Student: The target is a bacterial thioesterase domain-containing protein. Its site spans a stretch of strand, a loop and neighbouring helices.

Target sequence: MSRAPANCFSTDLDVRWSDQDLNGHVNNAQVITLVEEARVRAVLSWSGTSPSATTPRVVRAVNTLYDEELSYGTVTARVWISRLGTTSYTVCHELVQNDRPCVYSEAVIVVLDPETRTPTPISPELRAQLEQQQPAYL

Starting nanobody: QVQLQESGGGLVQAGGSLRLSCTTSGFTSGNLYMSWFRQAPGEEREFVGRILIALGLTRYADSVKGRFTISRDNAKNTFYLQMNSLKTEDTAVYYCAAGKTVDSYDYWGQGTQVTVSS

Structure prediction before any mutation:
């Protein structure tokens, strides 16, 4: 059952033939690469800037549910924000194929001070961008 | 508020080319897709192609791949649909549309007629 808000960011990803394992399904590790691509596209689209121009961020944790296997072909990724904390936020991803939700993944992202490389409060500008991607705003 | 206006339609011979324009105004911020659709008389509206504005990523319907190309001007307020190797079945009213998702389009232009004669 889909967890994604109706109006959240979406993008189409092409599974590469080489992403498959010997059983003809996308390897679990390769699914994480599809999730990351979707997240990067979403973040760049929300901010309107390249990753190299943004404040440093790191992935602190990733939790992924593999409910259905993905096959060679097109996958639609849906991306939104669930939690928005002081120095961190949670990015949610859903990969859909053949109109069925197949993968759900959450990533906890921490914003870092560029000089000290320690967690720093989310700027008002970034906070406003992320708020627009929470379900209440979508 | 977002406003869209198509132009550049007309009569063209099969095998020819035509470039449509979609002039945009009122975009605020956020992630938007700009898409082209077409509708022939008595038929349902058909997806032609789209561009994810922030990243420039494009996708096309199978029926137009290799023949149609979406691009944007340097001022970033006009999108183009370059249509090459036109066929009579490309005859339709062409619409530009904008939306936040691959499936949802909240803003539509009024359309421009393209007629491809044999």
């Amino acid at each position: 059952m889909s967890r994604a808000p109706a109006n959240c960011f979406s993008t189409d990803l092409d599974v590469r033939w080489s992403d498959q394992d010997l059983n003809g399904h996308v390897n679990n590790a390769q699914v994480i690469t599809l999730v990351e691509e979707a997240r990067v596209r979403a973040v760049l689209s929300w901010s309107g800037t390249s990753p190299s121009a943004t404040t440093p961020r790191v992935v602190r944790a990733v939790n992924t549910l593999y409910d259905e296997e993905l096959s060679y072909g097109t996958v639609t990724a849906r991306v939104w924000i669930s939690r928005l904390g002081t120095t961190s936020y949670t990015v949610c991803h859903e990969l859909v194929q053949n109109d069925r939700p197949c993968v759900y993944s959450e990533a906890v992202i921490v914003v870092l001070d560029p000089e000290t490389r320690t967690p720093t409060p989310i700027s008002p500008e970034l906070r406003a961008q992320l708020e627009q991607q929470q379900p209440a705003y979508l | 508020q977002v406003q869209l206006q198509e132009s550049g339609g007309g009569l063209v011979q099969a095998g020819g080319s035509l470039r449509l324009s979609c002039t945009t105004s009122g975009f605020t911020s956020g992630n938007l897709y700009m898409s082209w659709f077409r509708q022939a008389p008595g038929e349902e509206r058909e997806f032609v192609g789209r561009i994810l504005i922030a990243l420039g990523l494009t996708r096309y319907a199978d029926s137009v791949k290799g023949r149609f190309t979406i691009s944007r001007d340097n001022a970033k307020n006009t999108f183009y649909l370059q249509m090459n190797s036109l066929k009579t079945e490309d005859t339709a009213v062409y619409y530009c549309a904008a939306g936040k998702t691959v499936d949802s389009y909240d803003y539509w232009g009024q359309g421009t007629q393209v007629t491809v004669s044999s």

How are the variants judged?

Tutor: Every structure and outcome here is computed, and none is confirmed by experiment. Each trial is compared with the parent sequence, meaning the best design so far. Residues are numbered sequentially along each chain, without an antibody numbering scheme.

Student: Is it correct to say that the R59K variant outperforms the starting nanobody?

Tutor: No, it is predicted to underperform. In the binder's CDR2, Arg59 forms salt bridges with target Asp12 and Asp14, whereas the lysine variant has no reliable modelled placement. Lysine keeps the charge, so arginine's broad guanidinium group probably matters for spanning both carboxylates.

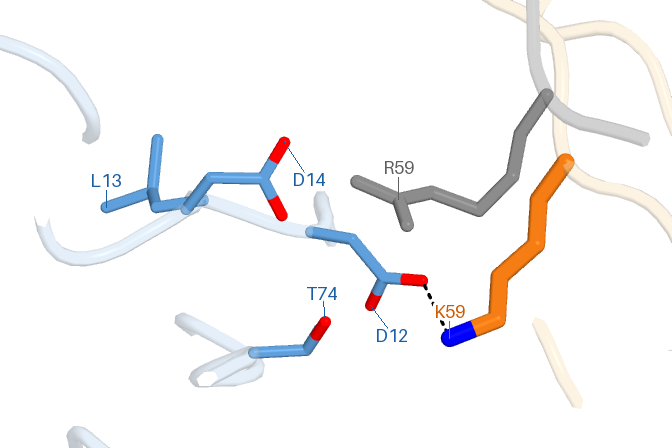
R59K beside target Asp12, Asp14 and Thr74, with the old side chain gray, the new one orange and target residues blue. In every panel, a dashed line is a polar contact in that particular model; the text follows the consensus of the predictions, so the two can differ.

Student: What's the likely effect of G30N with L32F?

Tutor: A predicted gain in binding, so both enter the parent sequence. Neither CDR1 position touches the target consistently, before or after, although binder Val102 gains contact with target Thr11. The contacts don't clearly explain the gain, and neither substitution can take the credit alone.

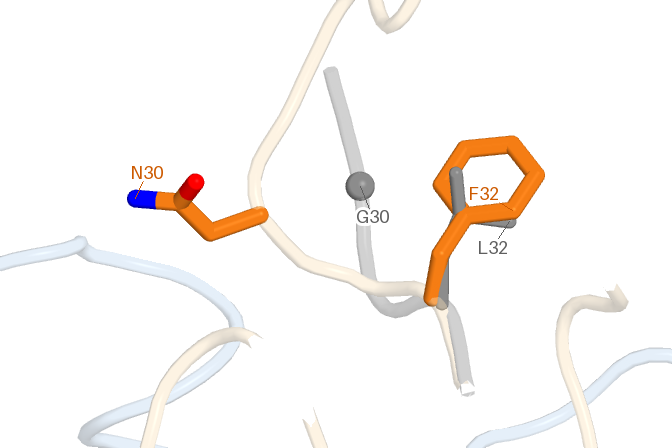
G30N and L32F, with the old binder laid onto the new pose and no target residue near enough to draw.

Student: Could you say whether Y33M with L55I is favourable?

Tutor: It is predicted to be strongly unfavourable. Binder Tyr33 hydrogen-bonds to the backbone of target Ser10, and binder Leu55 rests against helical target residues Arg41 and Leu44. The variant cannot be placed with confidence. Methionine lacks the hydroxyl and isoleucine branches closer to the backbone, so either could be responsible.

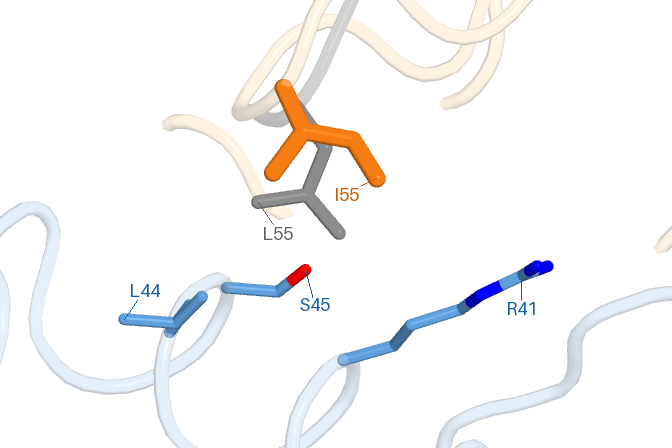
L55I overlaid on the parent's pose, near target Arg41, Leu44 and Ser45.

Student: Does L57I outperform the parent sequence?

Tutor: No, predicted performance is on par, and Leu57 stays. Either side chain at this CDR2 position lies against target Arg41, which suggests that the contact tolerates both shapes of a medium-sized hydrophobic residue.

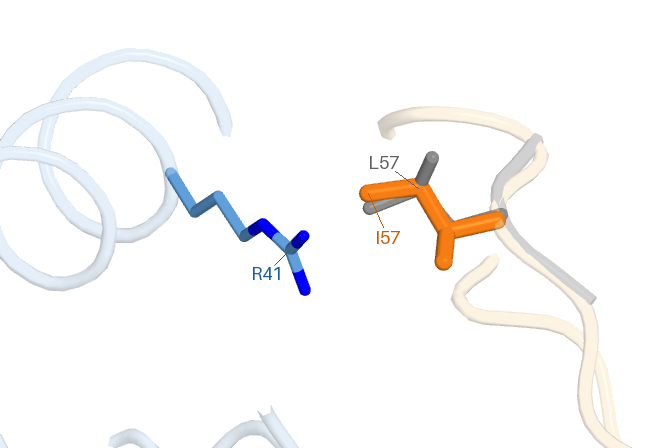
L57I beside target Arg41.

Student: What should we expect from N31G together with L57I?

Tutor: No real change in predicted binding, so neither is kept. Binder Asn31 only grazes target Phe9, Ser45 and Trp46, while Gly31 makes a backbone-to-backbone hydrogen bond with that serine. Binder Ile57 again meets target Arg41. A new hydrogen bond need not bring a net benefit, perhaps here because glycine also loosens the loop.

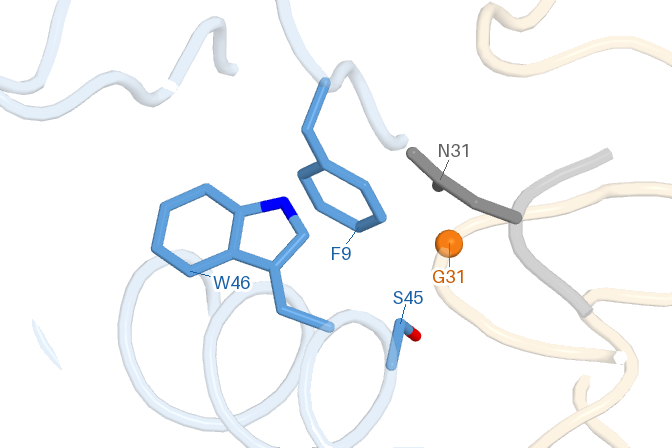
N31G near target Phe9, Ser45 and Trp46.

Student: Is A54F with V102A a favourable change?

Tutor: No, the prediction is much worse. Binder Ala54 sits against target Ser45, while Val102 in CDR3 covers target Ser10 and Thr11 and hydrogen-bonds to Ser10 through its own backbone. No dependable pose emerges for the variant. Phenylalanine may crowd the helix, or alanine may leave the strand poorly covered.

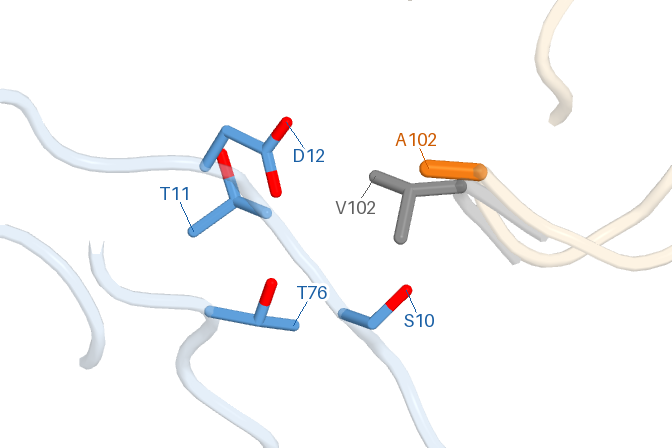
V102A overlaid on the parent's pose, near target Ser10, Thr11, Asp12 and Thr76.

Student: Would the variant with L57N and R59V outperform the parent sequence?

Tutor: No, it is predicted to fall far behind. Binder Leu57 leans on target Arg41, and binder Arg59 pairs with target Asp12 and Asp14; with both replaced, the binding position is uncertain. Valine cannot form salt bridges, a plausible cause, though polar asparagine may also pack less well than leucine.

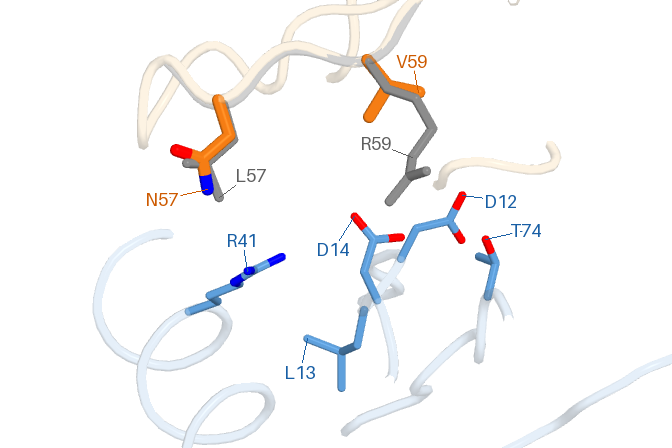
L57N and R59V overlaid on the parent's pose, near target Asp12, Asp14 and Arg41.

Student: What's the likely effect of N31I?

Tutor: A large predicted gain, and it joins the parent sequence. Binder Asn31 skims target Phe9, Ser45 and Trp46, yet Ile31 makes no lasting target contact. Instead, its neighbour Phe32 now settles against those same residues. The benefit seems indirect: isoleucine may reshape CDR1 so that the adjacent ring reaches this largely aromatic patch.

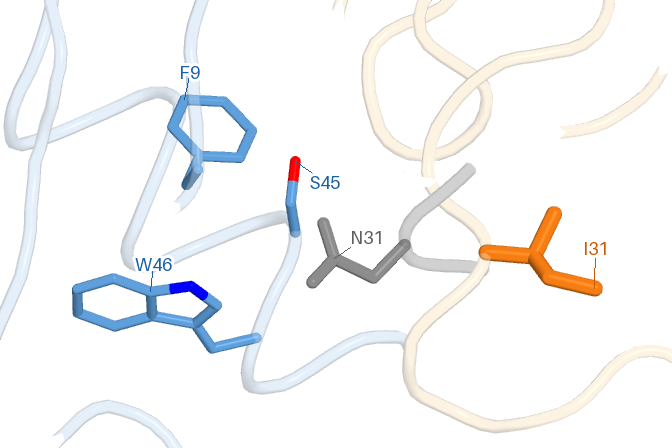
N31I near target Phe9, Ser45 and Trp46.

Student: Could you say whether R50G with L52I helps binding?

Tutor: It is predicted to harm binding greatly. In CDR2, Arg50 forms a salt bridge with target Asp12, and Leu52 touches target Phe9 and Arg41. The variant finds no convincing pose. Glycine removes the charged side chain and isoleucine alters the packing shape, but their effects cannot be separated.

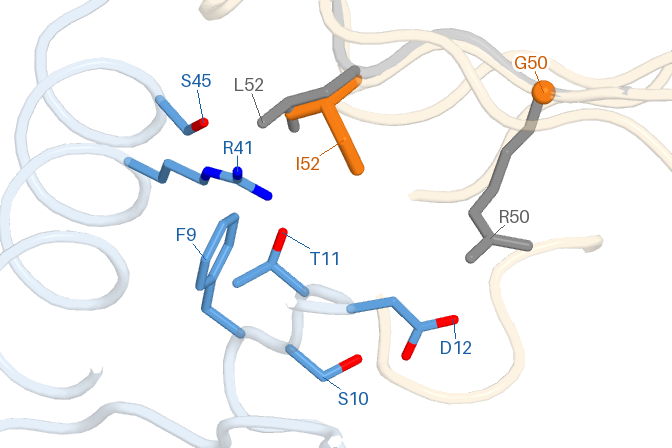
R50G and L52I overlaid on the parent's pose, near target Phe9, Asp12 and Arg41.

Student: Is it correct to say that F32I improves on the parent sequence?

Tutor: No, it is expected to bind far less well. Binder Phe32 nestles against target Phe9, Ser45 and Trp46, and with isoleucine the complex is no longer confidently modelled. This lone substitution suggests that hydrophobicity is insufficient here, and that the patch suits a broad, flat ring.

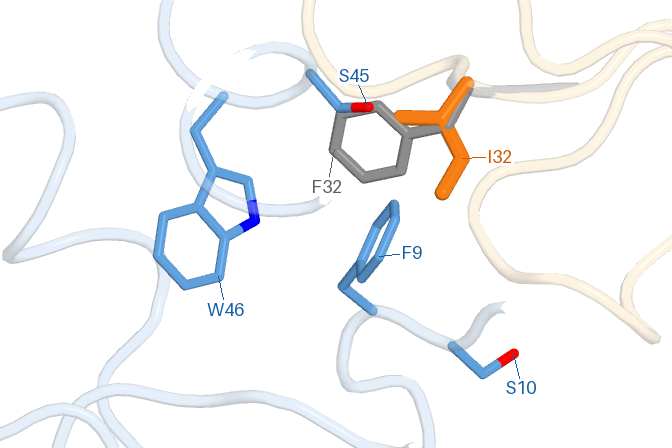
F32I overlaid on the parent's pose, near target Phe9, Ser45 and Trp46.

Student: What is likely to happen with Y33V and K100Y?

Tutor: A large loss in predicted binding. Binder Tyr33 hydrogen-bonds to target Thr11 and the Ser10 backbone, while Lys100 in CDR3 lies along target Asn7 and bonds to its backbone. The variant's placement is unresolved. Valine has no hydroxyl to offer, and tyrosine may not reproduce lysine's flexible reach, so either could contribute.

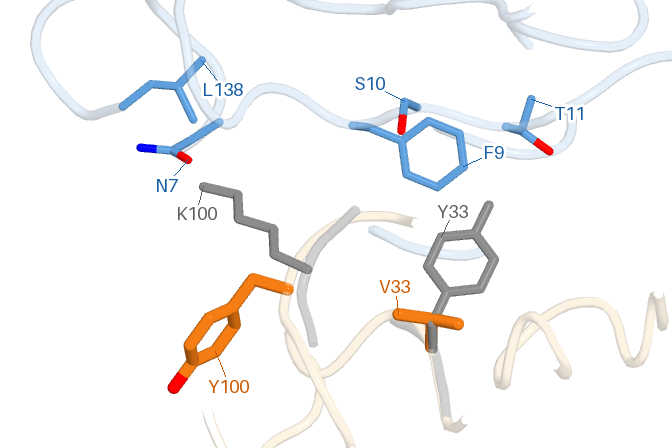
Y33V and K100Y overlaid on the parent's pose, near target Asn7, Ser10 and Thr11.

Student: Is A54V with T101G favourable?

Tutor: Yes, it is predicted to be favourable, and both are carried forward. Binder Val54 keeps alanine's contact with target Ser45 and also reaches Gly48. Binder Thr101 rests on target Asn7, whereas Gly101 merely brushes target Ser10. Elsewhere, binder Asn30 gains a hydrogen bond to target Gln133. Valine may fill spare room and glycine may let CDR3 relax, but neither is tested alone.

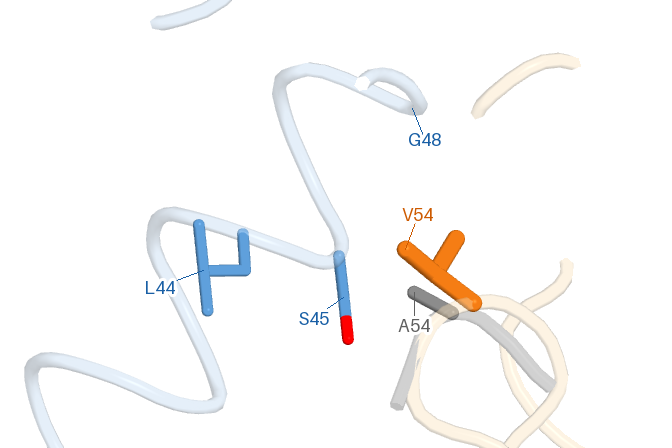
A54V near target Leu44, Ser45 and Gly48.

Student: Does F32L with V102L outperform this parent sequence?

Tutor: No, it is predicted to underperform badly. Binder Phe32 covers the aromatic patch, and binder Val102 now lies across target Ser10, Thr11 and Asp12. The variant lacks a trustworthy pose. Losing the ring could be enough, though the longer Leu102 might also fit the strand poorly.

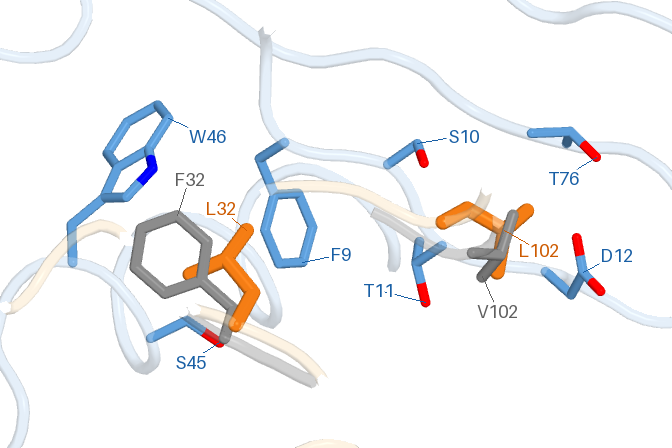
F32L and V102L overlaid on the parent's pose, near target Phe9, Ser10, Asp12 and Trp46.

Student: What's the likely effect of F32Q with V102K?

Tutor: A steep predicted loss. Binder Gln32 only skims the patch that phenylalanine covers. Binder Lys102 keeps the backbone hydrogen bond to target Ser10, touches Thr11 and Thr76, and adds a salt bridge with Asp12. Meanwhile, binder Asn30 and Tyr33 lose their hydrogen bonds to target Gln133 and Thr11 respectively, and binder Leu52 leaves target Arg41. The new charge pair apparently cannot offset those losses.

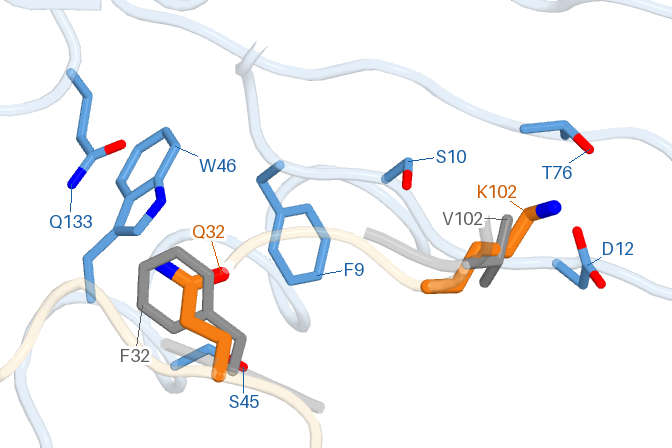
F32Q and V102K near target Phe9, Ser10, Asp12, Trp46 and Thr76.

Student: Could you say whether V54L with R59S is favourable?

Tutor: It is computed to be very unfavourable. Binder Val54 fits against target Ser45 and Gly48, and binder Arg59 bridges target Asp12 and Asp14. No reliable arrangement appears for the variant. Short, neutral serine cannot replace those salt bridges, which fits the earlier losses at this position, although leucine may also be too bulky.

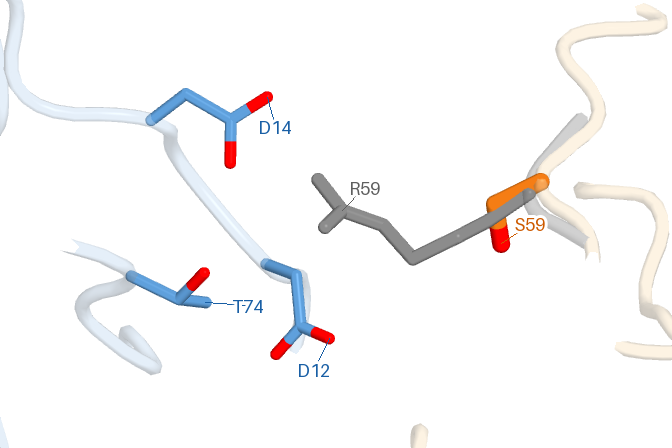
R59S overlaid on the parent's pose, near target Asp12, Asp14 and Thr74.

Student: Would N30Y with F32I outperform the parent sequence?

Tutor: No, its predicted binding is far weaker. Binder Tyr30 contacts target Gln132, replacing asparagine's hydrogen bond to Gln133. Binder Ile32 still reaches target Phe9 and Ser45 but misses Trp46. Binder Lys100 also loses its bond to the target Asn7 backbone, and binder Val102 its contact with target Asp12. Since F32I is damaging alone, tyrosine's share is unclear.

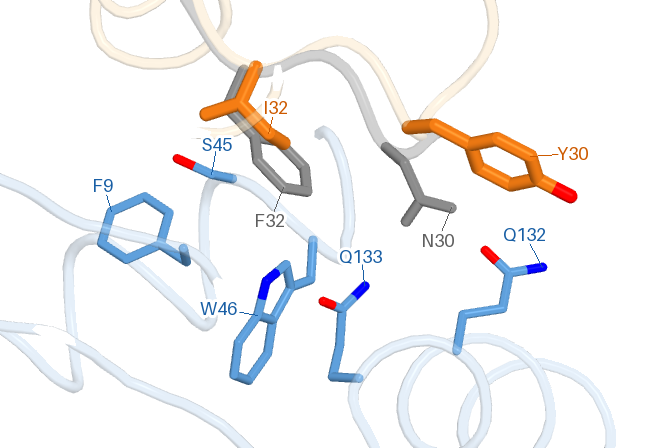
N30Y and F32I near target Phe9, Ser45, Trp46, Gln132 and Gln133.

Student: Which design ranks highest overall?

Tutor: The one carrying G30N, N31I, L32F, A54V and T101G. It is predicted to bind far better than the start, with moderate confidence in its modelled interface.

Its sequence: QVQLQESGGGLVQAGGSLRLSCTTSGFTSNIFYMSWFRQAPGEEREFVGRILIVLGLTRYADSVKGRFTISRDNAKNTFYLQMNSLKTEDTAVYYCAAGKGVDSYDYWGQGTQVTVSS

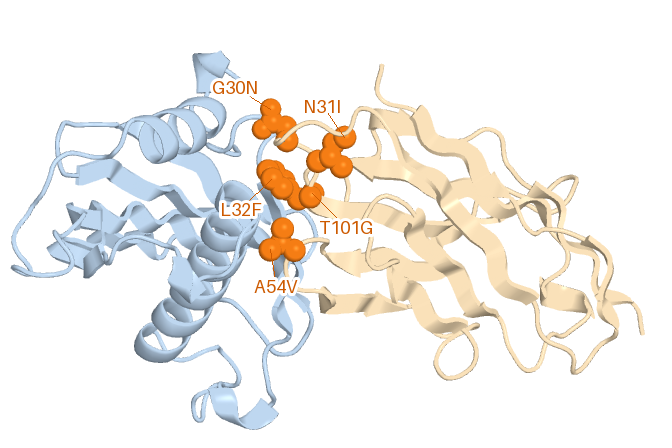
The whole final complex, with the target pale blue, the binder pale orange and side chains that differ from the start as orange spheres.

Student: What does this target want from a binder?

Tutor: The predictions favour an aromatic ring at binder position 32 against target Phe9, Ser45 and Trp46, apparently supported by the adjacent binder Ile31. They also favour binder Arg59 opposite target Asp12 and Asp14, where even lysine falls short. These preferences rest on single substitutions.

Paired substitutions give less certain guidance. Along the target's strand and loop, they favour keeping the binder's positively charged Arg50, hydrogen-bonding Tyr33 and Lys100, and compact Val102. Facing the helix around target Arg41 and Ser45, they favour modest aliphatic side chains at binder positions 52, 54 and 55. Nearby position 57 accepts leucine or isoleucine.

The changes to avoid are removing the ring at 32, replacing the arginine at 59 and, more tentatively, adding bulk beyond valine at 54 or 102. An extra hydrogen bond or salt bridge does not ensure better predicted binding, especially when existing packing is lost.